An arginine on a helix of Excinuclease ABC subunit A is the landmark of this site: in the starting design, an 86-residue minibinder, it meets both aromatic rings and an acidic side chain. Everything said here about binding rests on computation rather than experiment, as do the structures.

Target sequence: MIKSLRCKDTQALFEGESPKRFRAFQAIAERKLAQLHAAASLAFLRSPPGNRLEALKGSRAGQYSIRINDQWRVGFRWLDNDAFEVEIVDYH

Starting binder: MSIVEKIAERVMKKFPGAKLLELKDAGRVMLISFEYEGKEYKVYAMPPRKDGKAEFVDRETGEKVRASLFYIDDDGVEKIIKFNFQ

Backbone model:
Amino acid sequence: MIKSLRCKDTQALFEGESPKRFRAFQAIAERKLAQLHAAASLAFLRSPPGNRLEALKGSRAGQYSIRINDQWRVGFRWLDNDAFEVEIVDYH
Amino acid sequence: MSIVEKIAERVMKKFPGAKLLELKDAGRVMLISFEYEGKEYKVYAMPPRKDGKAEFVDRETGEKVRASLFYIDDDGVEKIIKFNFQ
């Protein structure tokens, strides 16, 4: 389950608002946040395969991401069965 | 019958012989997965946005749910299906 979000726009989207920065891909982003919230394990997020679940490296070591589109992903930390510091990030 | 079960019943009525794979109620969000004619389908259900639009309304409680139906293509990509949840 999502336990915390890191940016105000990501939190607003999760709460049913329509922040301008994400509006062009809002429906996809909401679906990905819903999948993340419903996930009981990281394995759940490998389906559908289009999520492209990835363990991040370098300055983001200890984080994961799932794909929204070619430019945007949902980044998060995973502990036990929960997602923390959830944020929609530009990833090019 | 829970609201997630009511949504599942309405959707699967249109897919005779479908096999239910998962029925998940995660509070804010609900996920229904089923198989029909060798393909996987998913319903994502969540609270309405602030505009109040909803694809499903529980006839007993008046509870509104925003819902969308997808199938999973051979590349693992979710493809939206236009569906009447009423």

That arginine is target Arg31. Each candidate is built on the current lead, initially the starting binder, and its substitutions carry forward only if it improves on that lead. Substituted residues are always the binder's.

## Candidate 1: positions 50 and 78

Methionine goes in place of Lys50 and phenylalanine in place of Glu78. The loop lysine forms a salt bridge with target Glu17, while the strand glutamate pairs with target Arg31, hydrogen-bonds to Gln35 and touches Pro48.

Computed binding goes down. No reliable pose emerges, so the new contacts are unknown. Trading charged partners for hydrophobic groups is a plausible cause, but the two effects cannot be separated.

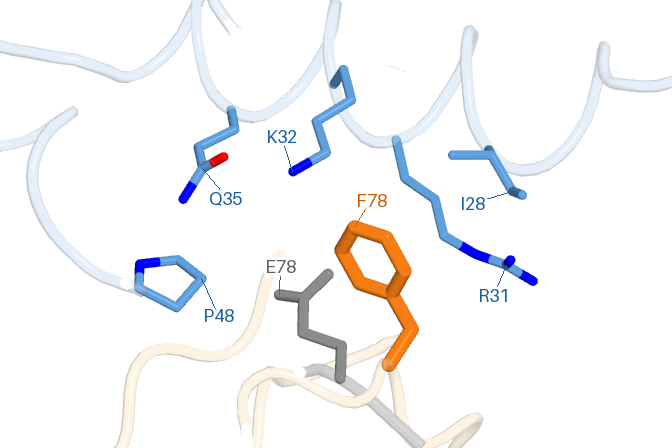
Phenylalanine in place of Glu78 near target Arg31, Lys32, Gln35 and Pro48, with the old side chain gray, the new one orange and target residues blue. Here and below, any dashes link polar atoms that lie close in one sampled model; the text counts only contacts that most of the models share.

## Candidate 2: position 66

This candidate has histidine in place of Arg66, a strand residue salt-bridged to target Glu30.

The substitution is predicted to be neutral. Histidine hydrogen-bonds to Glu30, and binder Met46 gains contact with target Glu30 and Ala34, which may offset the lost charge pair.

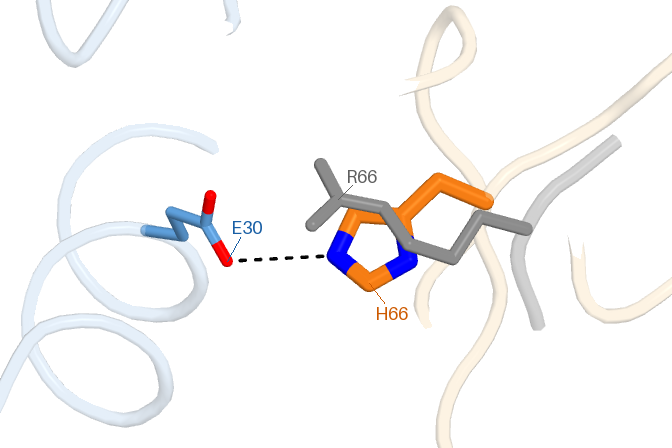
Histidine in place of Arg66, beside target Glu30.

## Candidate 3: position 50

Serine in place of Lys50 removes the side chain that lies against target Glu17 and pairs with its charge.

Computed binding holds about level. Serine only grazes target Gly16, so that salt bridge seems dispensable, as exposed ones often are.

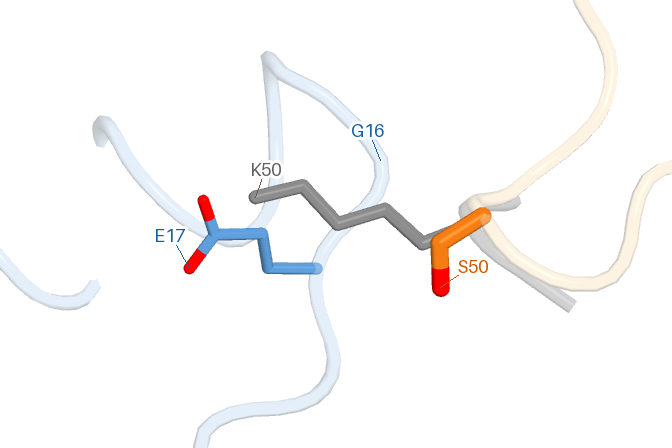
Serine in place of Lys50, with target Gly16 and Glu17.

## Candidate 4: position 42

Next is arginine in place of Lys42, a strand residue that scarcely reaches Ser47 and Pro48 in a target loop.

The predicted effect is positive, and Arg42 enters the current lead. It hydrogen-bonds to the backbone and side chain of Ser47, probably thanks to its longer reach and extra donors. Binder Glu78 also gains a salt bridge with target Lys32.

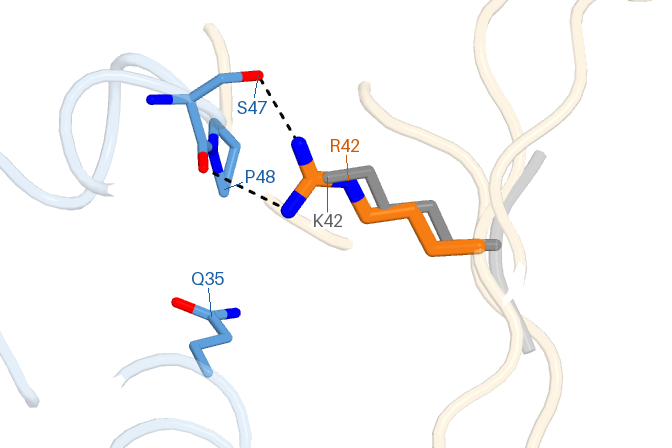
Arginine in place of Lys42, near target Gln35, Ser47 and Pro48.

## Candidate 5: position 28

Glutamine goes in place of Arg28, a loop residue that rests on target Phe14 and hydrogen-bonds to its backbone.

This comes out behind in the prediction. Glutamine merely brushes target His37 and is likely too short to stand in for arginine at Phe14.

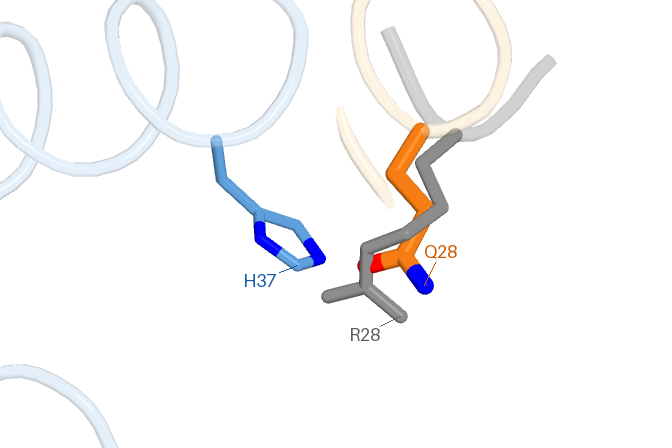
Glutamine in place of Arg28 near target His37, with the old binder laid onto the new pose.

## Candidate 6: positions 26 and 31

Asparagine in place of Ala26 accompanies glutamate in place of Leu31. The loop alanine touches target Ala38 and has a backbone hydrogen bond to His37; the strand leucine sits against target Phe44.

The pair is predicted to be deleterious. Asn26 reaches target Met1 and bonds to the His37 backbone, but Glu31 leaves Phe44 and only skims Ala38. A carboxylate probably suits that nonpolar patch poorly, though its effect is not isolated.

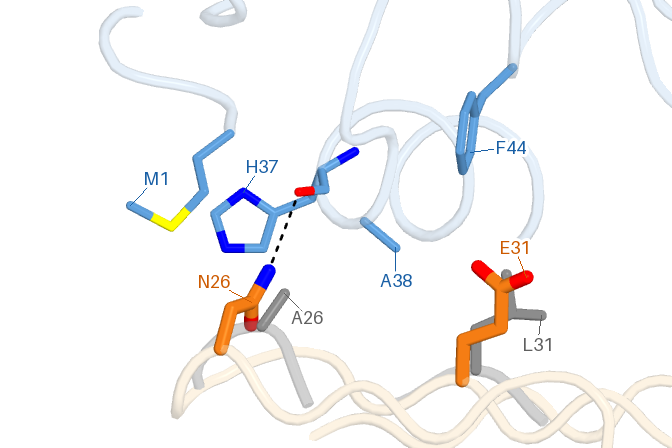
Asparagine in place of Ala26 and glutamate in place of Leu31, with target Met1, His37, Ala38 and Phe44.

## Candidate 7: positions 3 and 68

Here leucine goes in place of Ile3, in the binder's helix, and phenylalanine in place of Ser68, on a strand. Neither original residue keeps a steady contact with the target.

Computed binding goes up, and both join the current lead. Phe68 lies against target Arg31, while Leu3 stays off the interface. Binder Arg28 adds contacts with target Glu15, and binder Tyr44 trades its Arg31 contact and Gln35 hydrogen bond for packing against Ala34. An aromatic ring suits arginine's long chain and flat cation, but the gain belongs to the pair.

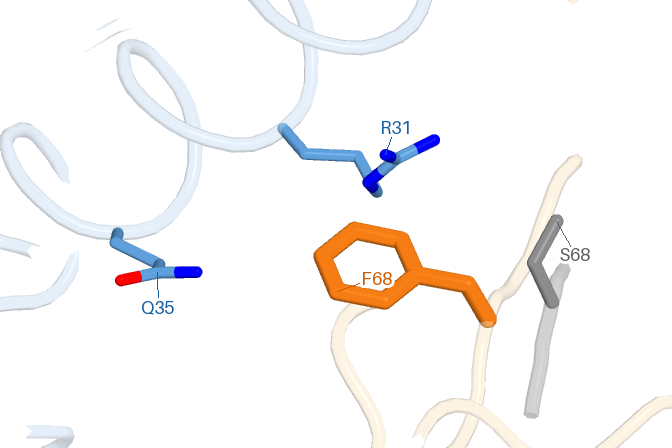
Phenylalanine in place of Ser68, near target Arg31 and Gln35.

## Candidate 8: positions 70 and 78

Tyrosine in place of Phe70 comes with alanine in place of Glu78. In the current lead, the strand residue Phe70 lightly touches target Gln35 and Pro48, while Glu78 pairs with target Lys32 and contacts Pro48.

The prediction is roughly a tie, so neither is kept. Both new residues lean on Pro48, and binder Phe68 reaches target Ala34. Added packing may balance the missing salt bridge.

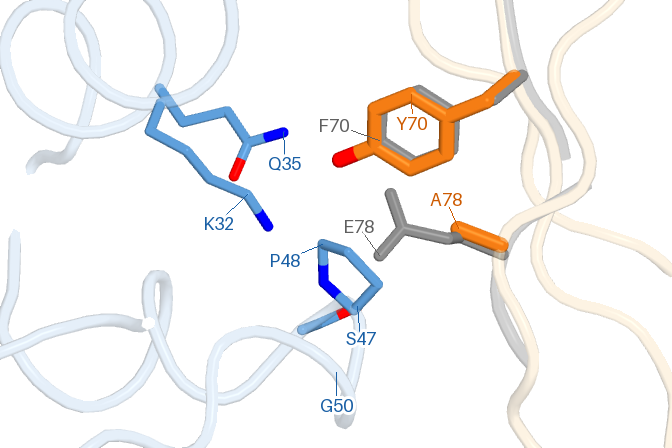
Alanine in place of Glu78 and tyrosine in place of Phe70, around target Lys32, Gln35 and Pro48.

## Candidate 9: position 29

The substitution is methionine in place of Val29, a loop residue nestled against target Ala34 and His37.

Computed binding drops sharply. Methionine keeps those contacts and adds target Phe14, but binder Arg28 loses target Glu15 and binder Arg42 stops packing against Ser47. The longer side chain probably displaces its neighbours in a space that valine already fills.

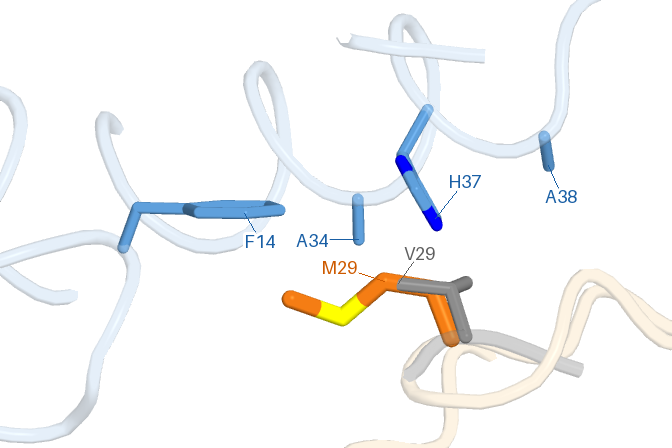
Methionine in place of Val29, among target Phe14, Ala34, His37 and Ala38.

## Candidate 10: positions 42 and 49

Histidine goes in place of Arg42 and threonine in place of Arg49. Arg42 touches target Phe44 and hydrogen-bonds to Ser47; Arg49, in a loop, touches target Gln26 and forms a salt bridge with Glu30.

The predicted effect is strongly negative. His42 has no lasting target contact, and Thr49 meets only Gly16. Both seem too short to reproduce the arginines' polar interactions, though each one's share of the loss is unknown.

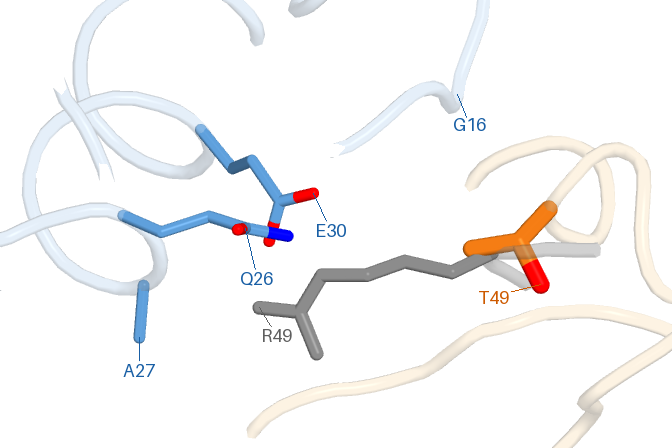
Threonine in place of Arg49, with target Gly16, Gln26, Ala27 and Glu30.

## Candidate 11: positions 49 and 68

With tyrosine in place of Arg49 and lysine in place of Phe68, this candidate alters a charge partner of target Glu30 and a ring lying on target Arg31.

It falls behind in the prediction. Tyr49 touches target Gly16 and Glu30 without a salt bridge, and Lys68 finds no stable partner. Losing the charge pair and putting a cation near Arg31 may both contribute.

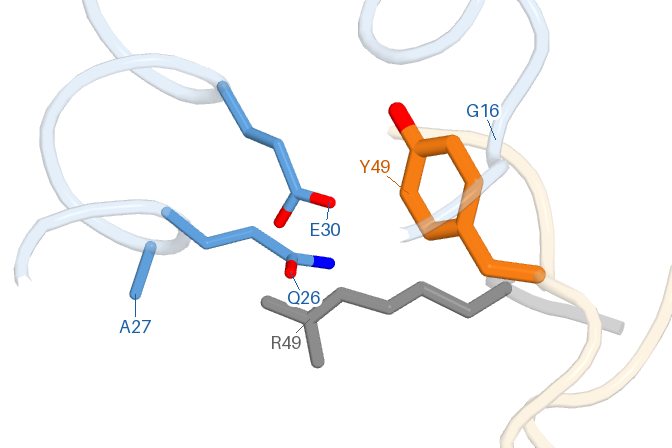
Tyrosine in place of Arg49, with target Gly16, Gln26, Ala27 and Glu30.

## Candidate 12: positions 77 and 83

Lysine goes in place of both Val77, on a strand, and Phe83, in a loop. Neither has a consistent target contact.

The pair is predicted to be beneficial and becomes part of the current lead. Neither lysine engages the target, and the only added contact is between binder Phe68 and target Glu30. The contacts do not really explain this gain.

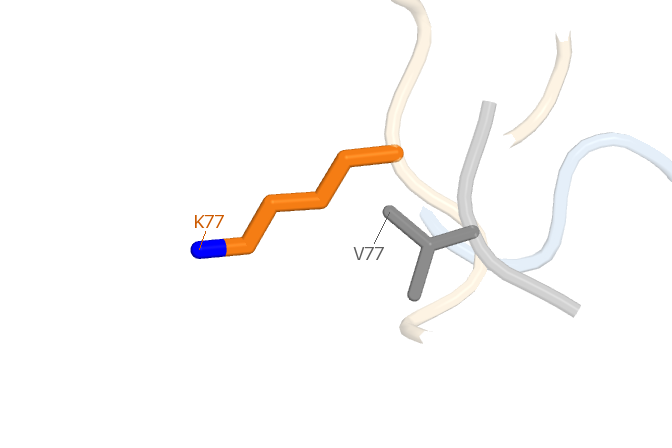
Lysine in place of Val77, with no target residue close enough to be drawn.

## Candidate 13: positions 31 and 76

Tryptophan in place of Leu31 is combined with tyrosine in place of Gly76. The leucine contacts target Phe44, and the strand glycine skirts the target's Pro48, Pro49 and Gly50.

Computed binding goes down a long way. Trp31 still meets Phe44 and Tyr76 rests on Pro49, but binder Phe70 loses Pro48. Extra bulk at either position may hold the binder's sheet off the target.

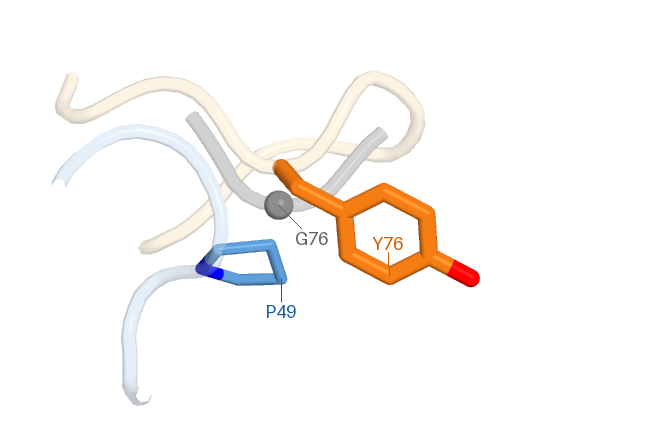
Tyrosine in place of Gly76, beside target Pro49.

## Candidate 14: positions 26 and 29

One loop receives leucine in place of Ala26 and phenylalanine in place of Val29. The alanine's backbone hydrogen-bonds to target His37, and the valine touches Ala34 and His37.

This candidate comes out far behind in the prediction. Leu26 contacts target Ala38 and Phe29 adds Phe14, but the His37 hydrogen bond disappears. Binder Tyr44 and Phe70 also lose target Ala38 and Pro48, respectively. As with methionine at 29, crowding is a reasonable inference.

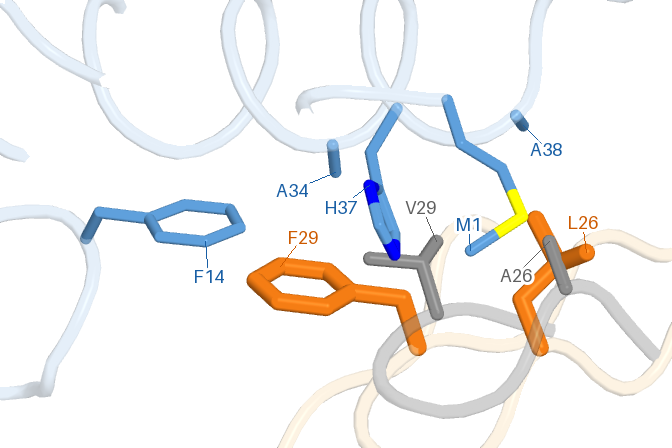
Phenylalanine in place of Val29 and leucine in place of Ala26, near target Phe14, Ala34, His37 and Ala38.

## Candidate 15: position 70

Tyrosine in place of Phe70 now appears alone. In the current lead, the phenylalanine lies against target Arg31 and Pro48.

The predicted effect is negative. Tyrosine keeps Arg31 and hydrogen-bonds to target Gln35, but gives up Pro48. In the neutral candidate 8 it touches Pro48 with alanine at binder position 78, so the hydroxyl's cost may depend on its neighbours.

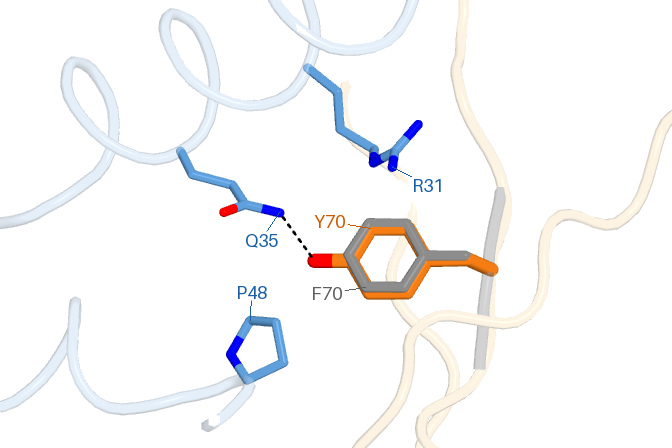
Tyrosine in place of Phe70, with target Arg31, Gln35 and Pro48.

## Candidate 16: positions 76 and 78

Isoleucine goes in place of Gly76 and tyrosine in place of Glu78. The glycine grazes target Pro48 through Gly50; the glutamate pairs with target Arg31 and Lys32, hydrogen-bonds to Gln35 and touches Pro48.

Together they are predicted to be deleterious. Ile76 has no steady target contact, and Tyr78 retains only packing against Arg31. Since alanine at 78 is tolerated in candidate 8, bulk at either position may matter as well as the lost charge.

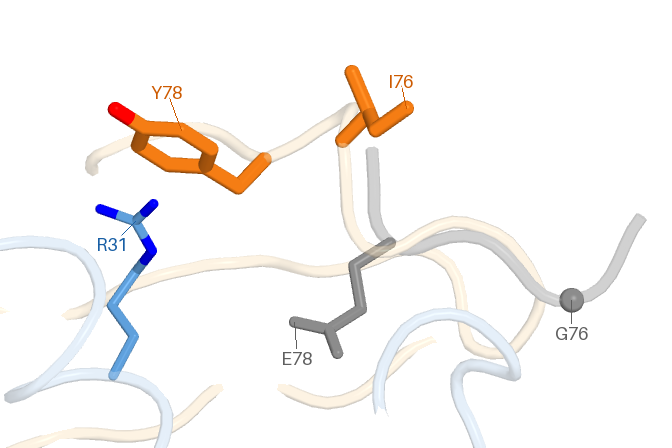
Tyrosine in place of Glu78 and isoleucine in place of Gly76 near target Arg31, with the old binder laid onto the new pose.

## Candidate 17: position 28

Glutamate in place of Arg28 reverses the charge of a residue that lies on target Phe14 and Glu15 and hydrogen-bonds to their backbones.

Computed binding goes down. Glu28 bonds to target His37 instead, and binder Gly76 gains a backbone hydrogen bond with target Gly50. Like glutamine, glutamate probably lacks the reach, and it cannot donate hydrogen bonds to backbone carbonyls.

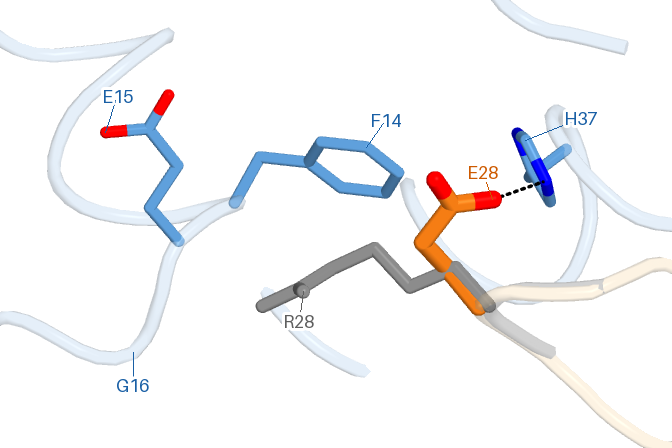
Glutamate in place of Arg28, with target Phe14, Glu15, Gly16 and His37.

## What this target wants

The best design is candidate 12, far ahead of the start in the prediction. It carries leucine in place of Ile3, arginine in place of Lys42, phenylalanine in place of Ser68, and lysine in place of both Val77 and Phe83.

Final binder: MSLVEKIAERVMKKFPGAKLLELKDAGRVMLISFEYEGKEYRVYAMPPRKDGKAEFVDRETGEKVRAFLFYIDDDGKEKIIKKNFQ

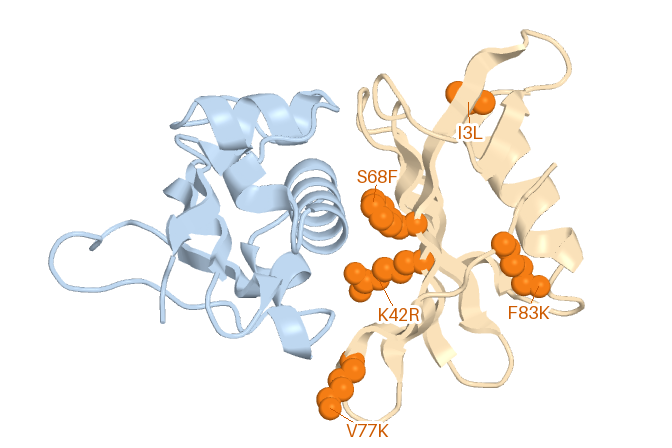
The final complex, with the target pale blue, the binder pale orange and side chains that differ from the start as orange spheres.

The predictions favor an aromatic sheet face over the target helix, with binder Phe68 and Phe70 on target Arg31 and binder Tyr44 across target Ala34, Gln35 and Ala38. Around it, they favor long hydrogen-bond donors: Arg42 for target Ser47 and Arg28 for the backbone of target Phe14 and Glu15, both supported by single substitutions.

Paired substitutions more tentatively support keeping binder Arg49 opposite target Glu30, Leu31 against target Phe44, and Glu78 near target Arg31 and Lys32. There is more freedom at binder positions 50 and 66, where serine and histidine, respectively, are predicted to be neutral.

Where the chains come close, the predictions favor small binder residues: Val29 most clearly, and probably Ala26 and Gly76. They argue against enlarging these, putting an aromatic ring at 78 or shortening the arginines at 28 and 42, even when the replacement makes a new contact of its own.